# Nanobody substitutions against a bacterial YchJ-like middle NTF2-like domain-containing protein

Target sequence: MTVSLCPCLSNKTYQTCCKPFHDGVAFPKTAIELMRSRYSAYVLQLTDYLVLSTHPDKQNRGLKESILQSMKDTQWINLKILKSSLGLEIDKIGKVEFQADYINSNNHETLHEISRFKRHKSNWVYYDGIIMNNP

Starting nanobody (both chains numbered sequentially): QVQLQESGGGLVQAGGSLRLSCAASGSIEDITAMGWYRQAPGKQRELVAVIGEVQPYYADSVKGRFTISRDNAKNTVYLQMDSLRPEDTAVYYCNATVQKGKRKDYWGQGTQVTVSS

Here is the predicted structure of the unmutated complex.
Amino acid sequence: MTVSLCPCLSNKTYQTCCKPFHDGVAFPKTAIELMRSRYSAYVLQLTDYLVLSTHPDKQNRGLKESILQSMKDTQWINLKILKSSLGLEIDKIGKVEFQADYINSNNHETLHEISRFKRHKSNWVYYDGIIMNNP
Amino acid sequence: QVQLQESGGGLVQAGGSLRLSCAASGSIEDITAMGWYRQAPGKQRELVAVIGEVQPYYADSVKGRFTISRDNAKNTVYLQMDSLRPEDTAVYYCNATVQKGKRKDYWGQGTQVTVSS
């Protein structure tokens, strides 16, 4: 039986890393853990988790469809966290800046984003993100 | 700076196999992805396969026939090409993508693969 590493690139198995979050039996304790759990959800196409881990103010009627559209013809190949601010167990807000490489329509592209995270009823959730311009 | 050294190209009959290698050296710490592109005569360069830290990507034209793999101890990426066809004839280029806030791509000089019918 081959043990699969978690797509979030933590070097832990999926079973011990993001699966408890995706199954709803545990919750990320930091913004970075939430961000990684959402990254692995994109890789695994877990659309419901991506909706549920989004702040209610941002859960408009088109969110699920928007997530599905963003997954179309996209394959993630790497993630690099550049820096973060706040987002610790004691914080109520957090930001994570990252670069993610992906293939779309046979082209190798890079997403560079600063994501904001907030607490909603004690749990970290995604709020929104700013896509950085290419230098 | 990143240097890429390709090897393994050559002439093979249709149905045959070749294994390409690409060794990376230099400032390799920030390489986030390595891959292979190819350019046939009169065609544009196209992506063949890419490997990063997640699942490898393959162009539709090579899925099931080509396999990309990496040996991190040697900083080397391989392209195993099986069931080769004449349309696979091209110059194959190794690519490395470096991320340091800015993206930079490095390229090998290319290795010729010729598949005869």

All structures and binding changes here came from computational prediction, and none was measured.

## Mutant 1

The nanobody received serine in place of Thr32, tryptophan in place of Tyr57, glycine in place of Ala59 and serine in place of Arg103. The result was a large predicted loss, so the starting design remained the running best. Trp57 still lay against target Gln75 and Ile103 but lacked tyrosine's hydrogen bond to Asn106. Ser103 lost arginine's hydrogen bonds to target His108 and Thr110. Either change could have contributed.

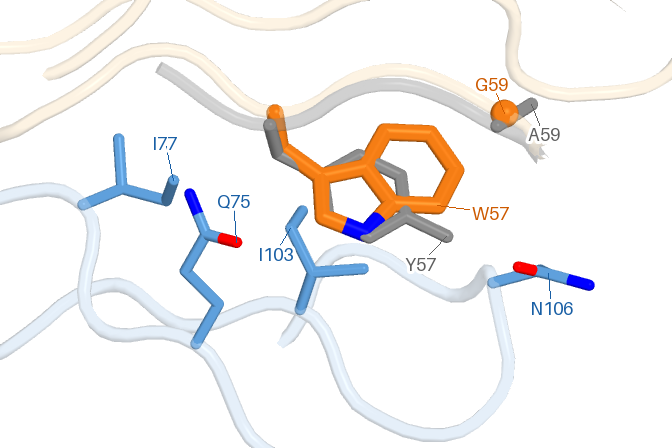
Tryptophan at 57 and glycine at 59 near target Gln75, Ile103 and Asn106, with old side chains gray, new ones orange and target residues blue. Dashes in these pictures mark polar contacts in a single prediction; the text follows the consensus of the predictions, so the two can differ.

## Mutant 2

Asparagine in place of the nanobody's Gln99, in CDR3, was predicted to be advantageous and became the running best. The shorter amide kept the hydrogen bonds to target Lys80, Gln99 and Asp101, giving up the one to Thr110. Nearby, the backbone of nanobody Gly101 gained a bond to target His112, suggesting that the shorter side chain let the loop settle more favorably.

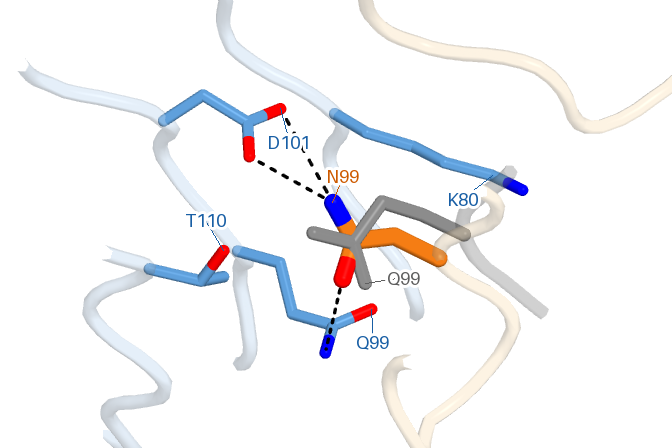
Asparagine at 99 beside target Lys80, Gln99, Asp101 and Thr110.

## Mutant 3

Serine in place of Asp30, in CDR1, brought a predicted loss and was dropped. Aspartate had formed a salt bridge with target Lys80, whereas the short, neutral serine made no lasting contact. CDR3's bond to target His112 also disappeared. An acidic partner for Lys80 appeared to matter.

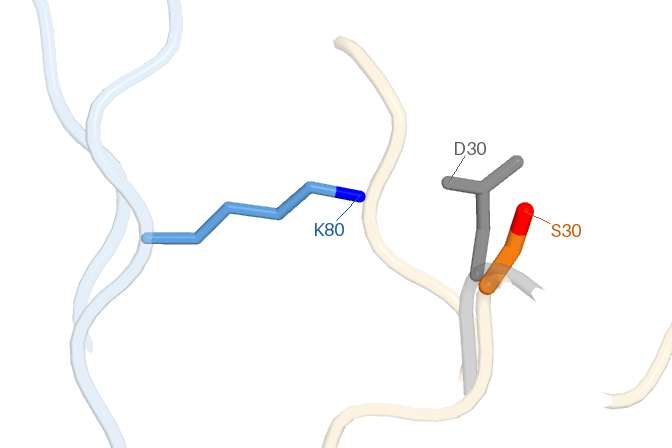
Serine at 30 near target Lys80.

## Mutant 4

Threonine in place of Lys102, in CDR3, was predicted to be tolerated, leaving the running best unchanged. Lysine had only grazed target Gln99 and Asn134, and threonine only grazed Gln99, so there was probably little to lose.

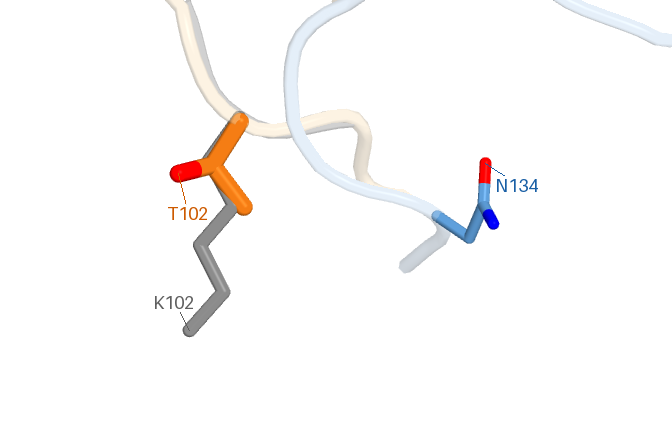
Threonine at 102 near target Asn134.

## Mutant 5

This mutant combined aspartate in place of Thr32, valine in place of Ala33, asparagine in place of Tyr58 and asparagine in place of Lys100. It gave a predicted gain, and all four substitutions entered the running best.

Thr32 had hydrogen-bonded to target Asn78 and Asp101. Asp32 instead packed against Lys80 and took over the salt bridge from nanobody Asp30. Val33 nestled against target Ile77, Asn78, Asp101 and His108, where alanine had made little contact. Asn100 added a backbone bond to target Gln99, while position 58 stayed off the interface. This mutant alone could not show which substitution mattered.

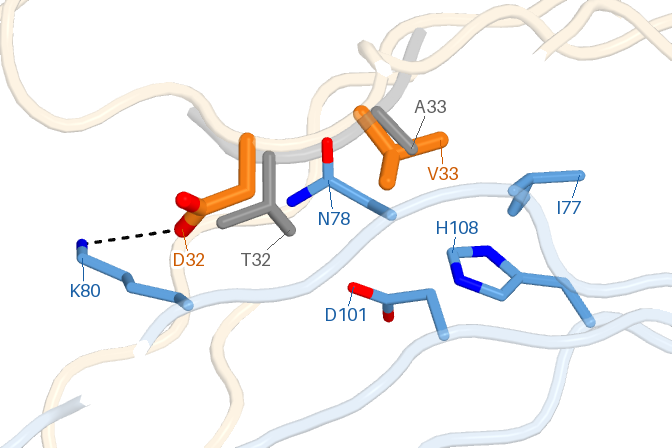
Aspartate at 32 and valine at 33 with target Ile77, Asn78, Lys80, Asp101 and His108.

## Mutant 6

Tyrosine in place of Asp30, histidine in place of Gly52, serine in place of Thr97 and aspartate in place of Asn99 were together predicted to be severely damaging and were discarded. The complex could not be modelled reliably, so the new contacts were unknown. Asn99 had hydrogen-bonded to target Asp101, and an acid there might have been repelled, but that was conjecture.

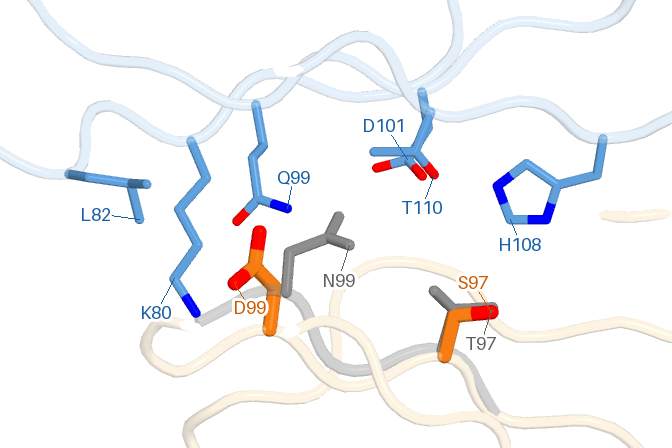
Aspartate at 99 and serine at 97, laid onto the earlier design's pose, near target Lys80, Gln99, Asp101 and His108.

## Mutant 7

Next came glutamate in place of Asp32, phenylalanine in place of Glu53, threonine in place of Gln55 and phenylalanine in place of Tyr57. A predicted loss left the running best standing. Glu32 preserved the salt bridge to target Lys80, but CDR2 shed hydrogen bonds: position 53 lost its backbone pairing with target Ile77, Thr55 lost glutamine's bond to the Trp76 backbone, and Phe57 had no hydroxyl for Asn106. A looser hold on this target strand was a plausible cause.

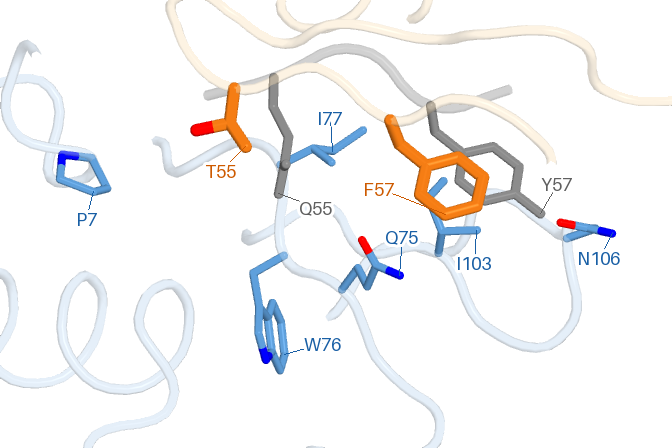
Phenylalanine at 57 and threonine at 55 with target Gln75, Trp76, Ile77, Ile103 and Asn106.

## Mutant 8

With proline in place of Val33, alanine in place of Gly52, serine in place of Glu53 and proline in place of Tyr57, the nanobody suffered a large predicted loss, and none was kept. Ser53 and Pro57 no longer engaged the target, and nanobody Asp32 lost its salt bridge to target Lys80. Proline restricts the backbone and lacks an amide hydrogen, so the prolines may have distorted both loops.

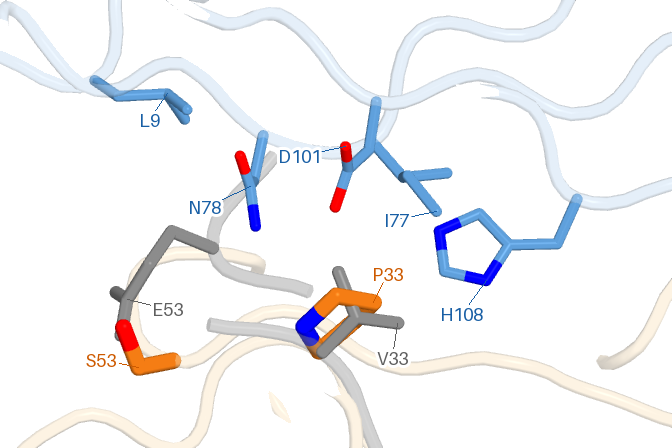
Proline at 33 and serine at 53 near target Leu9, Ile77, Asn78 and His108.

## Mutant 9

Aspartate in place of Glu53 made no clear predicted difference and was not adopted. The shorter acid stopped packing against target Asn78 but retained the contact with Leu9 and the backbone bonds to Ile77 and Asn78. Side-chain length seemed secondary while those bonds held.

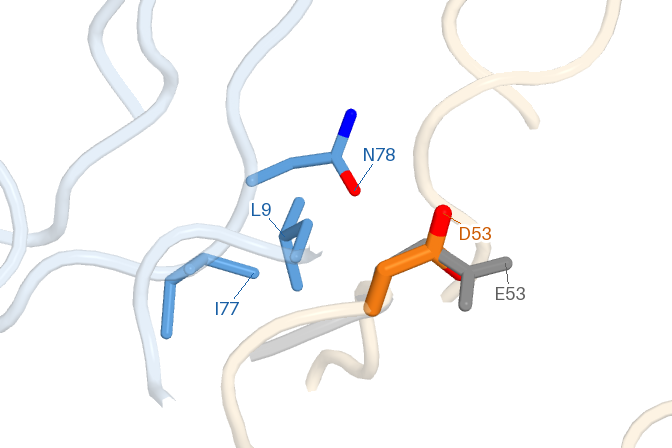
Aspartate at 53 with target Leu9, Ile77 and Asn78.

## Mutant 10

The substitutions were glycine in place of Glu53, arginine in place of Tyr57, aspartate in place of Asn99 and tyrosine in place of Lys102. They were predicted to be highly damaging and were set aside. Gly53 kept its backbone bonds but lost the packing against target Leu9 and Asn78. Arg57 bonded to the target's Trp76 backbone instead of Asn106. Asp99 lost the bond to target Asp101, as expected when two acids meet. Tyr102's new contact with target Pro135 evidently did not compensate.

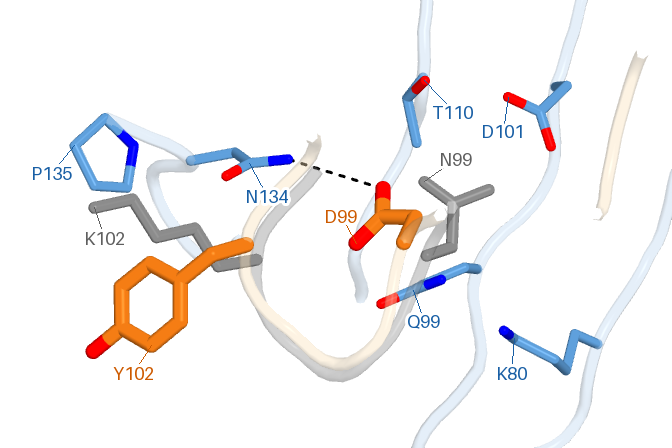
Aspartate at 99 and tyrosine at 102 near target Lys80, Gln99, Asp101 and Pro135.

## Mutant 11

Leucine in place of Val54, in CDR2, was tolerated in the prediction, and the running best kept valine. Both residues paired with the backbone of target Ile77 and packed against Leu9, Tyr39 and Trp76. Leucine reached Pro7 while losing Val43 and Asn78, apparently an even trade on this largely hydrophobic patch.

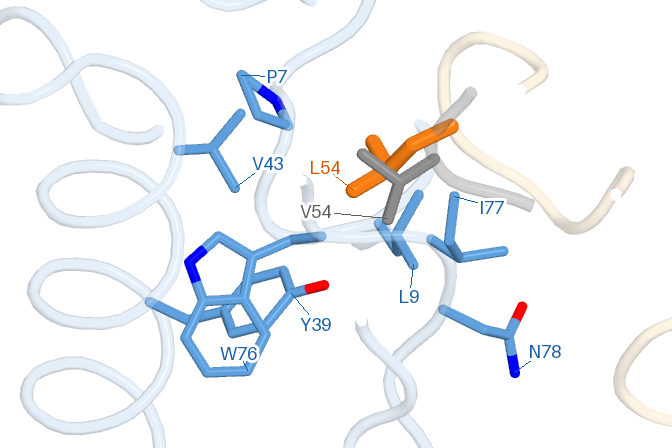
Leucine at 54 among target Pro7, Leu9, Tyr39, Val43, Trp76 and Ile77.

## Mutant 12

Alanine in place of Val33, a reversion, was predicted to be neutral, so valine stayed. Alanine only brushed target Ile77 and His108, giving up valine's broader packing, while nanobody Asp32 gained hydrogen bonds to target Asn78. Valine's extra contacts therefore seemed dispensable, and were unlikely to explain mutant 5 by themselves.

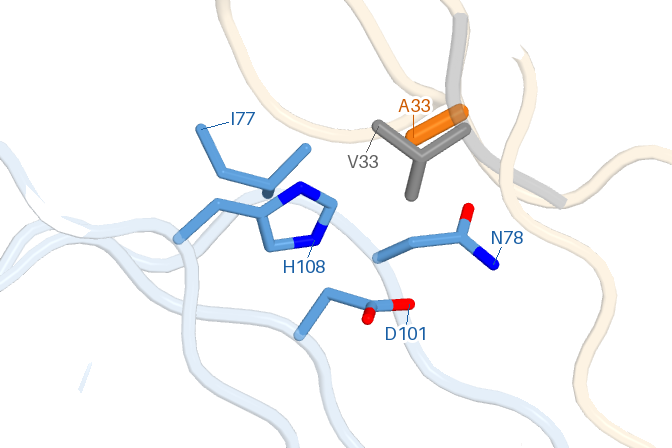
Alanine at 33 near target Ile77, Asn78, Asp101 and His108.

## Mutant 13

Leucine in place of Val33, leucine in place of Tyr57, tryptophan in place of Asn99 and arginine in place of Gly101 produced a large predicted loss and were rejected. No dependable binding arrangement emerged, so contacts could not explain the result. Bulky residues may have crowded CDR3, where Asn99 and Gly101 had lain close enough for backbone bonds to the target.

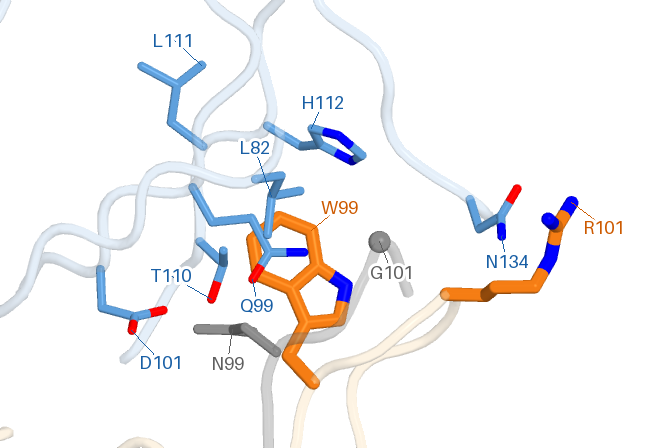
Tryptophan at 99 and arginine at 101 near target Leu82, Gln99, Asp101 and His112.

## Mutant 14

This mutant carried isoleucine in place of Val50, phenylalanine in place of Val54, phenylalanine in place of Asn99 and threonine in place of Arg103. The predicted loss was large, and the running best held. Ile50 added contact with target His108, but Phe54 touched only Pro7 and Leu9 and lost the backbone pairing with Ile77, perhaps because its ring did not fit. Phe99 packed against target Leu82, Gln99 and His112 without asparagine's hydrogen bonds. Thr103 lost arginine's bonds to target His108 and Thr110.

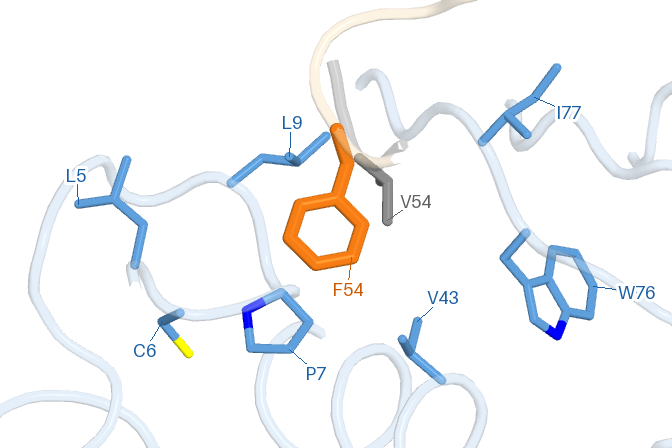
Phenylalanine at 54 near target Pro7, Leu9, Val43, Trp76 and Ile77.

## Mutant 15

Threonine in place of Ile28, alanine in place of Gly52, leucine in place of Asn99 and threonine in place of Lys102 were predicted to be damaging and were not retained. Position 28 stayed off the interface, and Thr102 had been tolerated alone, which pointed toward the other two. Leu99 kept the backbone bond to target Lys80, but its nonpolar side chain could not bond to Asp101. Ala52 pressed against target Asn78, possibly displacing neighboring Glu53, which lost its backbone pairing with target Ile77.

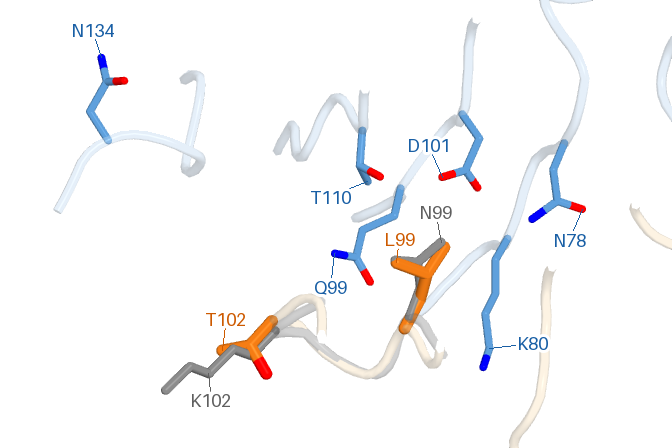
Leucine at 99 and threonine at 102 near target Lys80, Gln99, Asp101 and Thr110.

## Mutant 16

Alanine in place of Glu53, glutamate in place of Gln55, phenylalanine in place of Tyr57 and aspartate in place of Asn99 gave a large predicted loss and were discarded. Ala53 preserved its backbone bonds, while Glu55 traded contacts with target Trp76 and Ile77 for a backbone bond to Gln75. Phe57 again lacked the bond to target Asn106, and Asp99 the bond to Asp101. These recurring losses were suggestive, although neither was tested alone.

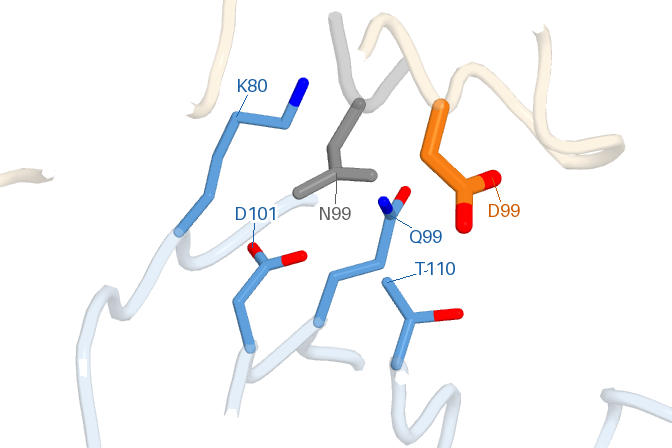
Aspartate at 99 with target Lys80, Gln99, Asp101 and Thr110.

## Mutant 17

Lysine in place of Asn100, a reversion, was predicted to be tolerated, and asparagine stayed. The backbone bond to target Gln99 gave way to glancing contacts with Lys80 and Gln99, so that bond seemed inessential. With both reversions neutral and position 58 off the interface, Asp32 was the likeliest source of mutant 5's predicted gain, though it was never isolated.

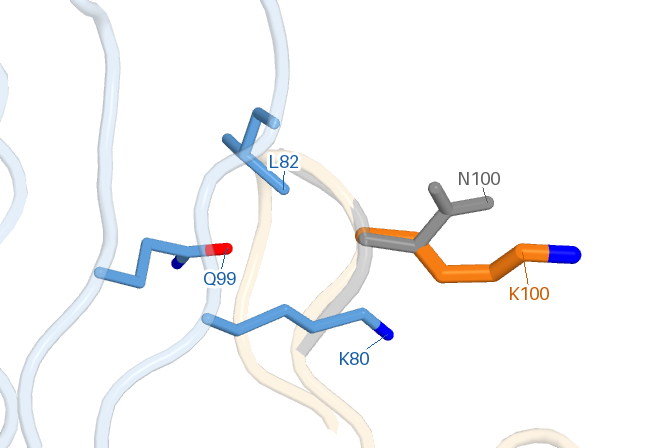
Lysine at 100 near target Lys80, Leu82 and Gln99.

## The overall best and what the target wanted

Mutant 5 was the overall best, with a confidently modelled interface and a large predicted gain over the start. It carried Asp32, Val33, Asn58, Asn99 and Asn100.

Final sequence: QVQLQESGGGLVQAGGSLRLSCAASGSIEDIDVMGWYRQAPGKQRELVAVIGEVQPYNADSVKGRFTISRDNAKNTVYLQMDSLRPEDTAVYYCNATVNNGKRKDYWGQGTQVTVSS

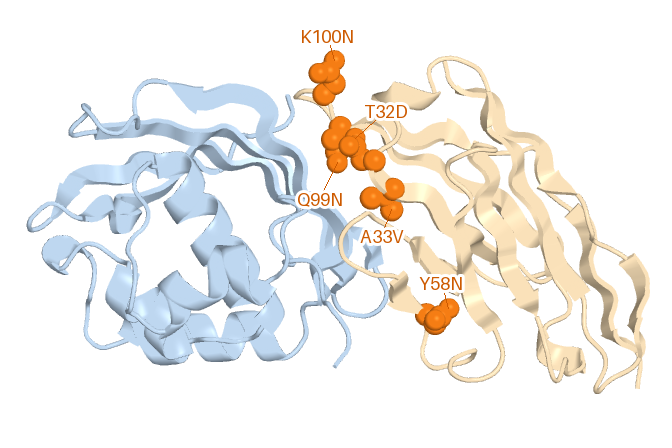
The final complex, with the target pale blue, the nanobody pale orange and side chains that differ from the start as orange spheres.

The predictions favored an acidic CDR1 residue facing target Lys80, supplied first by Asp30 and later by Asp32. In CDR3 they favored a short, neutral amide at 99 that could bond to target Asp101. In CDR2 they favored backbone pairing with target Ile77 through positions 53 and 54, with either acid at 53 and valine or leucine at 54. Nanobody positions 33, 100 and 102 accepted the single substitutions tried.

Less directly, the predictions favored keeping Tyr57, whose ring lay against target Gln75 and Ile103 while its hydroxyl reached Asn106, and Arg103, which bonded to target His108 and Thr110. They argued against acidic or hydrophobic residues at 99, an aromatic ring at 54, prolines at 33 and 57, and enlarging Gly52 or Gly101, although all of these were seen only alongside other substitutions.